The target is an AAA domain-containing protein from Alicyclobacillus, and the sequence used may represent a single domain. Its binding site spans a helix near the N-terminus, the adjoining strands and several loops. Every structure and binding outcome described here is computed rather than measured.

Target sequence: MKRILMFSASGGVGRTTTTYAIARMLANWGRRVLVIDVDLDSPGSTTAFVEPDKLPRYGVVDWLVDQPAEIEMDMVASPAWTAKLPGKIDVVPAYGHKTQDYLTKLMRVHANEAWADRFADLASRLEAAICPDVTLIDGPSGLWGASLVPSLDATVWMF

Starting design, an 84-residue minibinder: MTKKEKLFDEGLEILVEMSALNSDSAKDFIPKLKAIRLGKEPKKIKALKPDPEAAPKLRKNEKEYMRLEAKLEKKLDEFDALNQ

This is the structural model for those sequences.
């Protein structure tokens, strides 16, 4: 099982498009792919993979603040369009349909010096529950994204 | 080469062409994705300097990027169709 952080110094570099294409190609190959959108300032993978009316209850921002207990049922979407693929794509969005006060939660995440370690704990819990062949993490750009590197023990894809 | 391998490789080639519009490291994707395809661990990447010019390059090349993105989507649709 492999963990990959998609990282860039700035936004607008095609990180979400690349994440989407890689996930779809690997799932067509028969691989189980977990996508986690932690680009909380500008969540692209959430909208690329998951229709708004199919969002799970909660997302990454909610975990980093509230740590809901039922991560498999509360945070994971398996979009219907992926059901035809020989592999699988599971998506953990940045937010869910019950996410409230997003900007306040985002500010609380940024104020927490341990946020990257909390996210790494979430990623490990999801991987244990889902058992993917590969995890693709669509990370924030810049310094926030760089702070994930020591916590995640991931292969980093630099843009 | 199997049809599946061909479609994967063609999708990779399009993705590399798109990424090359904004990144000098686009070719690094090929061996890493092929390793993941085979269930192998790509080597851990040491810290690399990000390309601060990636976003400006993409904005300059937006039309070609969008053309290639459409081409990639058609290839992915073809891959989906193979598996149905």
């Amino acid at each position: 099982m492999k963990r990959i952080l998609m990282f860039s110094a700035s936004g607008g570099v095609g990180r979400t498009t690349t994440t989407y294409a890689i996930a779809r190609m690997l799932a067509n190959w028969g691989r189980r792919v977990l996508v986690i959108d932690v680009d909380l300032d500008s969540p692209g993978s959430t909208t690329a993979f998951v229709e708004p009316d199919k969002l799970p209850r909660y997302g990454v921002v909610d975990w980093l603040v509230d740590q809901p207990a039922e991560i498999e049922m509360d945070m994971v979407a398996s979009p219907a369009w992926t059901a035809k693929l020989p592999g699988k794509i599971d998506v953990v969005p940045a937010y869910g349909h019950k996410t409230q006060d997003y900007l306040t939660k985002l500010m609380r995440v940024h104020a927490n010096e341990a946020w990257a370690d909390r996210f790494a704990d979430l990623a490990s819990r999801l991987e244990a529950a889902i058992c993917p062949d590969v995890t693709l993490i669509d990370g924030p750009s810049g310094l926030w994204g760089a702070s994930l590197v020591p916590s995640l023990d991931a292969t980093v894809w630099m843009f | 080469m199997t049809k599946k391998e061909k479609l994967f490789d063609e999708g990779l080639e399009i993705l590399v062409e798109m990424s090359a519009l904004n990144s000098d490291s686009a070719k690094d994707f090929i061996p890493k994705l092929k390793a993941i395809r085979l269930g192998k661990e790509p080597k851990k990447i040491k810290a690399l300097k990000p390309d601060p010019e990636a976003a400006p390059k993409l904005r300059k090349n937006e039309k070609e990027y969008m053309r290639l993105e459409a081409k990639l989507e058609k290839k992915l649709d073809e891959f989906d169709a193979l598996n149905q």

The target helix presents hydrophobic Met25, Leu26 and Trp29 beside polar Arg24 and Asn28, while a strand running from Thr155 to Met158 offers a further surface. All replacements are in the binder. Each variant is made from, and compared with, the working design, meaning the best one so far.

## Variant 1: E73A

With E73A, affinity for the target will probably stay about the same. Glu73, in the binder's fourth helix, forms a salt bridge with target Arg24, whereas alanine makes no steady contact. Binder Asp77 and Asp80 also pair with that arginine, which may make this bridge dispensable. The starting design remains the working design.

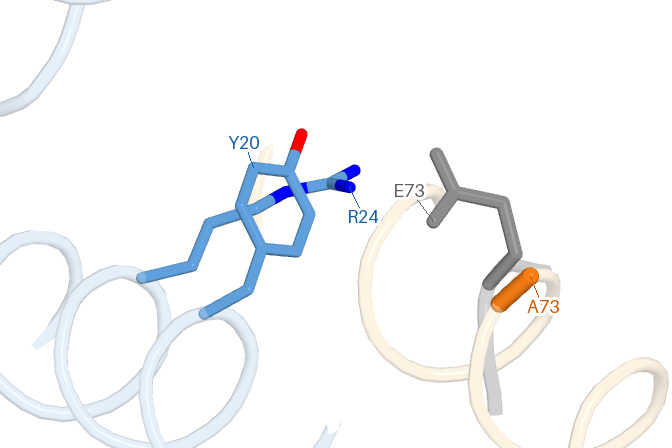
E73A near target Tyr20 and Arg24, with the old side chain gray, the new one orange and target residues blue. Each close-up shows one of several predicted models, with close polar atoms joined by dashes; the text goes by what most predictions agree on, which may be fewer bonds.

## Variant 2: D80E

The D80E variant is predicted to bind more strongly than the working design. Further along the fourth helix, glutamate keeps the salt bridge to target Arg24 and the hydrogen bond from its own backbone to target Asn28. It gives up aspartate's side-chain bond to Asn28 but reaches target Leu85, so its extra methylene plausibly adds packing without sacrificing charge. Binder Lys4 and Phe79 also gain contacts with target Trp29. D80E is carried forward.

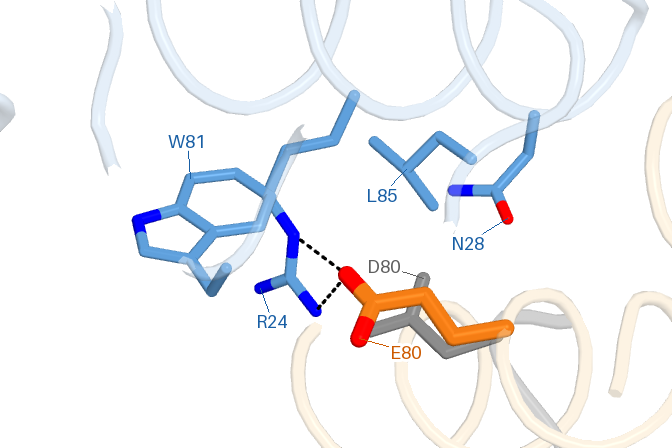
D80E with target Arg24, Asn28, Trp81 and Leu85.

## Variant 3: G11I + K46D + F79L

The computed effect of G11I + K46D + F79L on binding is highly unfavorable. Beforehand, binder Gly11 in the first helix grazes target Met25, loop residue Lys46 has no steady partner, and Phe79 in the fourth helix rests against target Met25, Asn28 and Trp29. The variant cannot be placed reliably on the target, and this result alone does not single out a cause. The set is discarded.

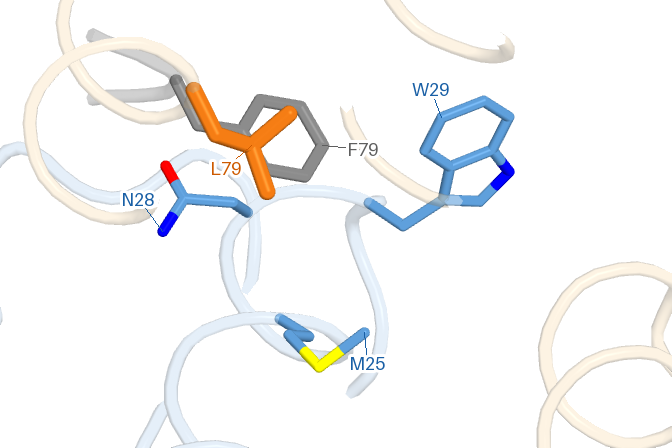
F79L with target Met25, Asn28 and Trp29.

## Variant 4: L48N + L58F + Y65N

L48N + L58F + Y65N is a predicted loss for binding. Binder loop residue Leu48 nestles among target Phe7, Ala146, Val149, Val156 and Met158, of which asparagine retains only Met158. In the third helix, Phe58 extends leucine's contact with target Val13 to Gly12 and Gly14, while Asn65 in the fourth loses tyrosine's marginal contacts. A polar amide in a hydrophobic patch is a plausible cause, although the effects are not separated. None is kept.

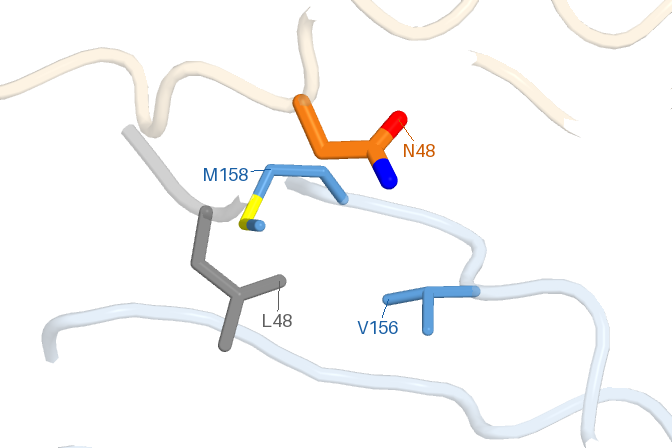
L48N with target Val156 and Met158, the old binder laid onto the new pose.

## Variant 5: F79L

Following F79L alone, modelled affinity falls sharply. Leucine still touches target Asn28 but loses phenylalanine's contacts with Met25 and Trp29, and binder Lys4 loses its hydrogen bond to the Trp29 backbone. The broad aromatic ring appears to cover this surface in a way the smaller, branched side chain cannot. Phe79 stays.

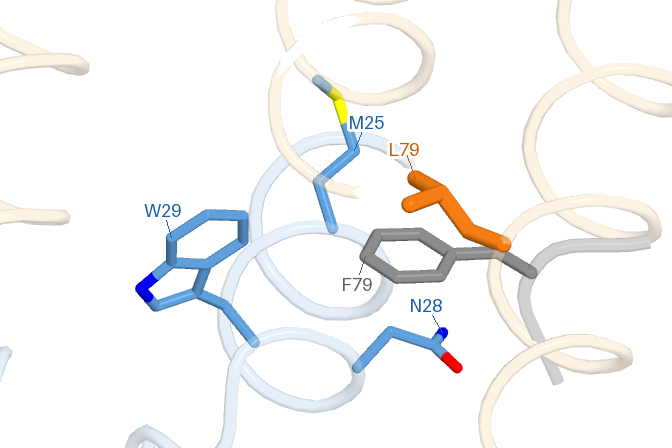
F79L on its own, with target Met25, Asn28 and Trp29.

## Variant 6: G11I

With G11I alone, affinity will probably drop substantially. Isoleucine packs against target Met25, which glycine only brushes, but binder Leu15 loses target Ile22 and the Lys4 hydrogen bond moves from the backbone of target Trp29 to that of Asn28. The added bulk may push the first helix out of position, so Gly11 is retained. Either G11I or F79L could thus account for the poor showing of variant 3.

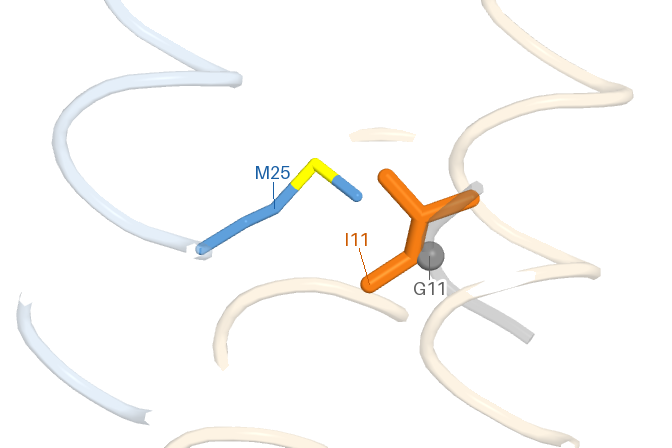
G11I beside target Met25.

## Variant 7: A54V

The A54V variant is predicted to interact more weakly than the working design. Ala54, in the binder's third helix, sits against target Val13, yet the larger valine makes only glancing contact there. Its branched side chain may fit poorly or suit the helix less well. A new contact between binder Ser23 and target Phe159 does not rescue the variant, which is set aside.

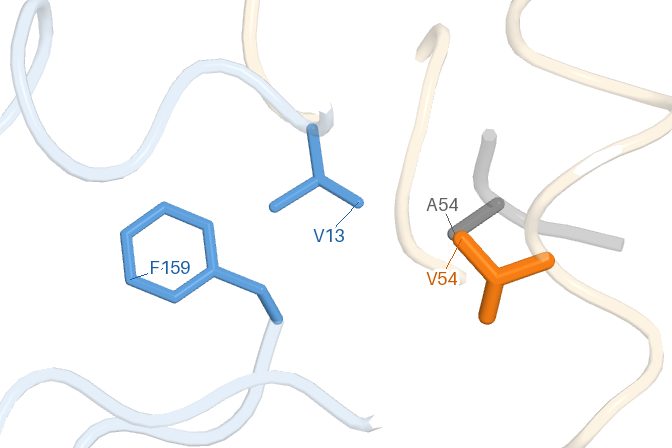
A54V with target Val13 and Phe159.

## Variant 8: F79H

For F79H, the calculated effect on binding is strongly unfavorable. Binder His79 hydrogen-bonds to target Asn28 through both backbone and side chain but, like leucine, loses Met25 and Trp29. Together the two replacements suggest that this position needs a large hydrophobic ring, and that neither a smaller polar ring nor added hydrogen bonds can substitute. Phe79 is again retained.

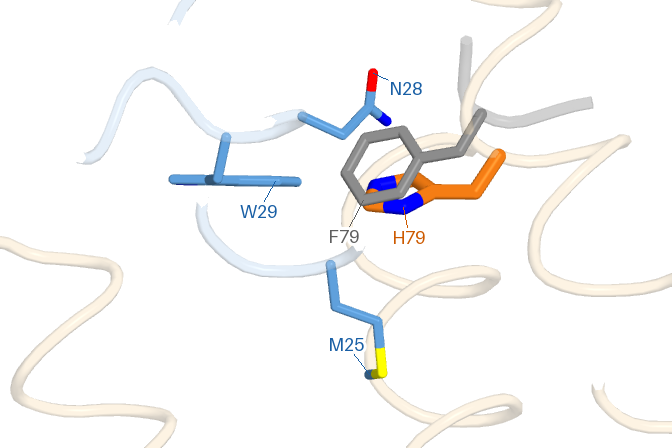
F79H with target Met25, Asn28 and Trp29.

## Variant 9: K4L

K4L is a large predicted loss for binding. Near the start of the first helix, binder Lys4 lies along target Trp29 and hydrogen-bonds to its backbone. Leucine preserves the packing but has no side-chain donor. A long chain with a charged tip seems to suit this spot better than a purely hydrophobic one, and lysine is kept.

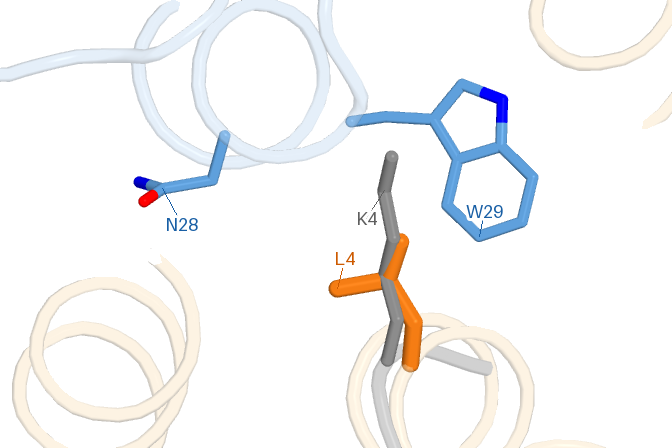
K4L with target Asn28 and Trp29.

## Variant 10: E5D

After E5D, computed affinity decreases relative to the working design. Glu5 in the binder's first helix packs against target Trp29, while the shorter aspartate forms a hydrogen bond to it instead. Binder Arg37 also loses its backbone bond to that tryptophan. Since the charge is unchanged, glutamate's length or greater helix preference probably matters. The replacement is dropped.

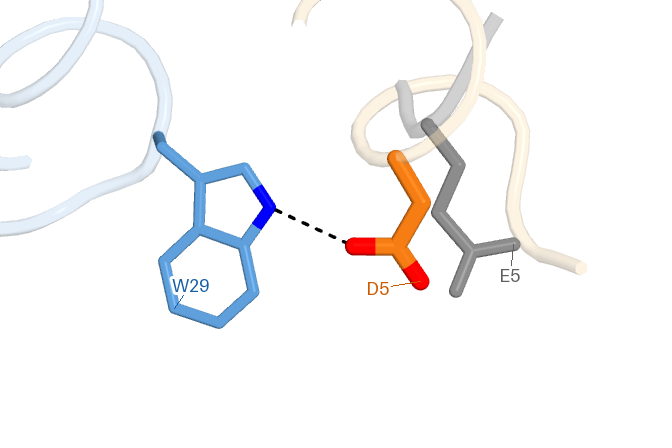
E5D beside target Trp29.

## Variant 11: R37E

With R37E, affinity will probably decline steeply. Arg37, in the binder's second helix, leans on target Trp29 and hydrogen-bonds through its backbone to target Trp29 and Arg31. No dependable complex is obtained with glutamate. Those backbone bonds do not in principle require arginine, so the cause may be the charge reversal or the loss of a long side chain against the indole ring. Arg37 remains.

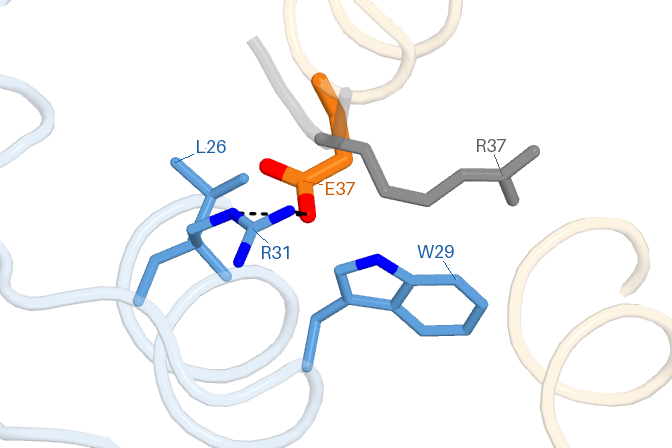
R37E with target Leu26, Trp29 and Arg31.

## Variant 12: E80V

The E80V variant is expected to bind far more weakly than the working design. Binder Glu80 pairs with target Arg24, bonds to Asn28 through its backbone and touches Leu85, whereas the valine variant has no reliable modelled placement. Short, branched and uncharged, valine could not sustain the salt bridge, which may explain the result. Glutamate is kept.

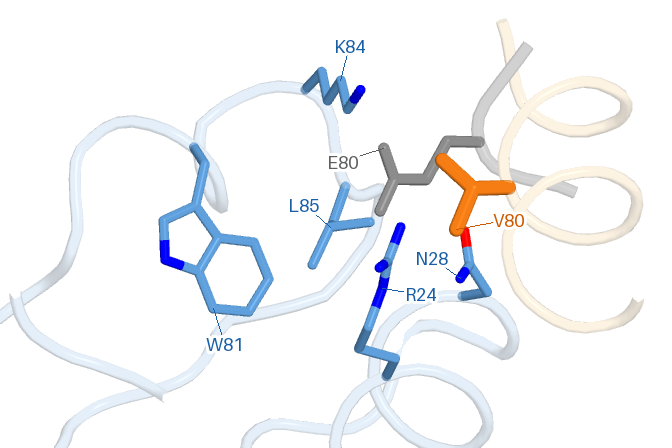
E80V with target Arg24, Asn28, Trp81, Lys84 and Leu85.

## Variant 13: K32Y + K46D + E69Q

The predicted effect of K32Y + K46D + E69Q on binding is favorable. In the binder's second helix, Lys32 touches target Trp157, while Tyr32 packs against target Ile4 and Thr155 and hydrogen-bonds to the latter. Loop position 46 has no steady contact either way, and position 69 in the fourth helix keeps target Thr17. Tyrosine's ring and hydroxyl suit this partly polar strand surface, but no replacement is isolated to take the credit. All three enter the working design.

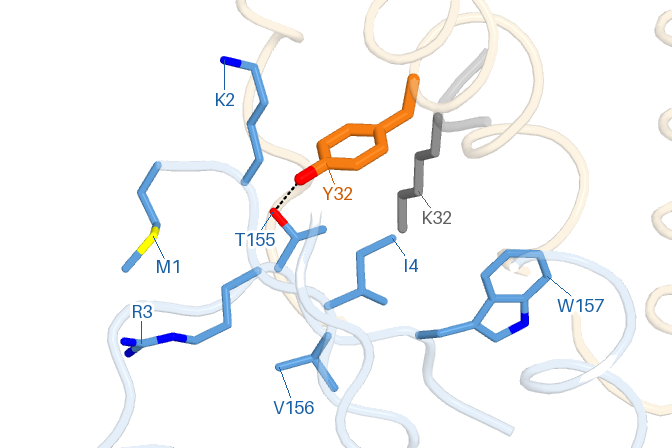
K32Y with nearby target residues, including Ile4, Thr155 and Trp157.

## Variant 14: A20G

A20G is a predicted gain for binding. Neither alanine nor glycine makes steady contact from this binder loop position, so any benefit is presumably indirect. Binder Leu15 and Ser19 now meet target Trp157, the serine with a hydrogen bond, while Leu15 releases target Ile22 and binder Phe79 releases Met25. Glycine's backbone freedom may let the end of the first helix settle differently. A20G is adopted.

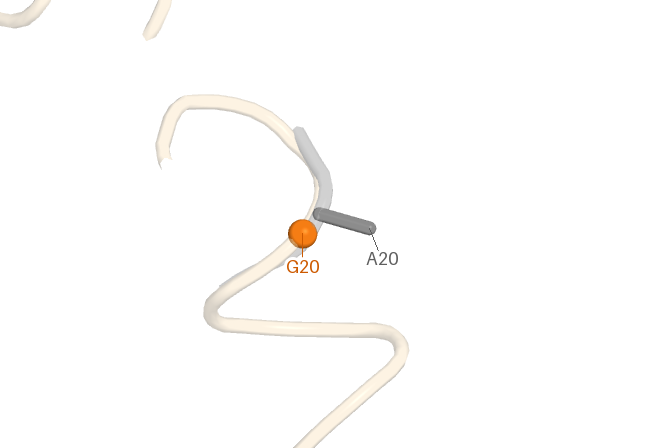
A20G, with no target residue close enough to be drawn.

## Variant 15: E41D + P42Q + N83G

Following E41D + P42Q + N83G, modelled affinity is greatly reduced. In the working design, binder loop residues Glu41 and Pro42 flank target Lys2, the glutamate forming a salt bridge. Asn83 in the fourth helix hydrogen-bonds to target Asn28 and touches Pro86. The variant's position on the target is too uncertain to assign contacts. A shorter acid, a looser loop and a missing amide could each contribute, and none is carried forward.

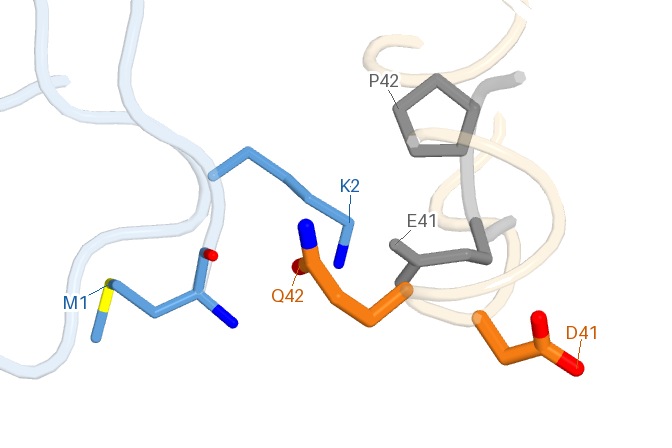
P42Q and E41D near target Met1 and Lys2, the variant laid onto the earlier design's pose.

## Variant 16: E80N

With E80N, affinity will probably decrease. Binder Glu80 now forms salt bridges with both target Arg24 and Lys84. Asparagine hydrogen-bonds to Arg24 and Asn28, but loses both ion pairs and the contact with target Leu85. Considered alongside aspartate and valine, it suggests that negative charge and reach both count here. Glu80 stays.

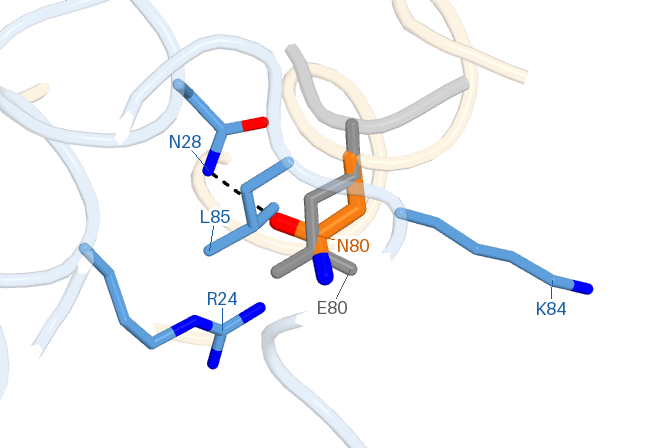
E80N with target Arg24, Asn28, Lys84 and Leu85.

## Variant 17: F29N + I36W + N83T

The F29N + I36W + N83T variant is predicted to lose much of the working design's binding strength. In the binder's second helix, Phe29 covers target Ile4, Thr155, Val156 and Trp157. Asparagine keeps only Trp157, adding a hydrogen bond to the target's Met158 backbone. Binder Trp36 gains target Ile4 but loses isoleucine's Leu26 contact and backbone bond to Arg31, and Thr83 no longer bonds to the target's Asn28 backbone. Disturbed hydrophobic packing is a likely factor, though the shares are unresolved. The set is rejected.

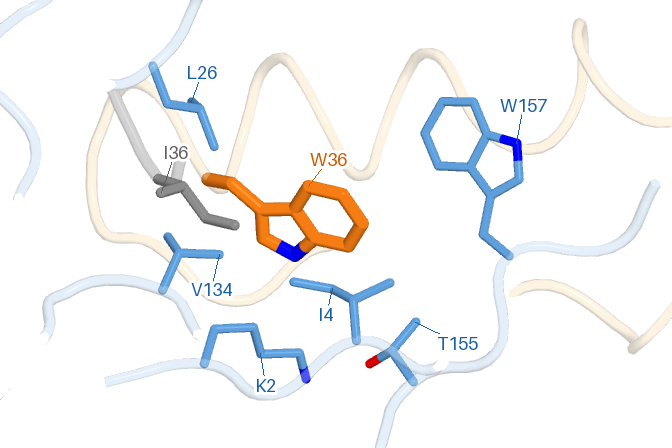
I36W with target Lys2, Ile4, Leu26, Val134, Thr155 and Trp157.

## Variant 18: A47V

For A47V, the computed effect on binding is favorable. Binder loop residue Ala47 has no steady partner, whereas valine packs against target Val156 and Met158. The binder's residues 46 and 48 make backbone hydrogen bonds to the same target strand in this model, so valine's preference for extended conformations may help along with its hydrophobic surface. Binder Leu21 also reaches target Trp157, although Ser19 loses its hydrogen bond there. A47V is carried forward.

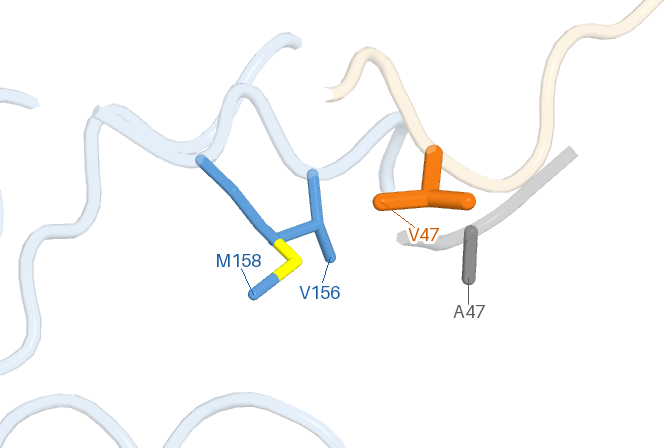
A47V with target Val156 and Met158.

## The final design

The best design overall carries A20G + K32Y + K46D + A47V + E69Q + D80E. Its interface is modelled with confidence, and it is predicted to bind far better than the starting design.

Final sequence: MTKKEKLFDEGLEILVEMSGLNSDSAKDFIPYLKAIRLGKEPKKIDVLKPDPEAAPKLRKNEKEYMRLQAKLEKKLDEFEALNQ

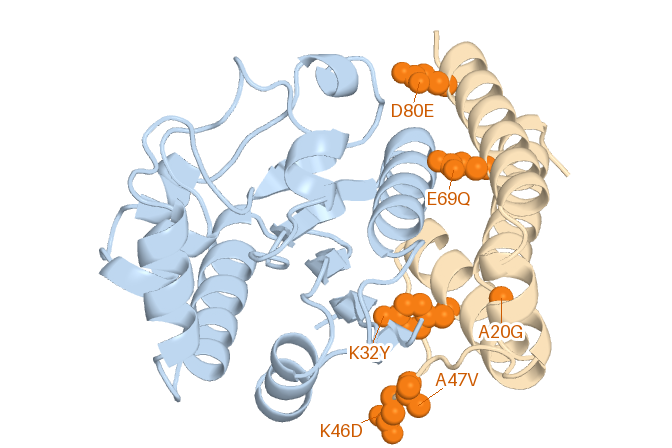
The final complex, with the target pale blue, the binder pale orange and side chains that differ from the start as orange spheres.

## What the target asks of a binder

Around target Trp29, the predictions favor a large hydrophobic ring at binder position 79 and long side chains at Lys4, Glu5 and Arg37. Binder position 11 is better left as glycine than filled with isoleucine beside target Met25. At position 80 they favor glutamate, which reaches target Arg24, Lys84 and Leu85, while the salt bridge from binder Glu73 appears optional.

Along the target strand from Thr155 to Met158, the models favor valine at binder position 47, supported by glycine at 20. Evidence for binder Phe29, Tyr32, Ile36 and Leu48 as hydrophobic or aromatic anchors comes only from combined replacements, as does that for Glu41, Pro42 and Asn83.

The predictions argue against trading hydrophobic packing for hydrogen bonds, adding branched bulk at binder positions 11 and 54, removing the charge at 4 or 80, and reversing it at 37.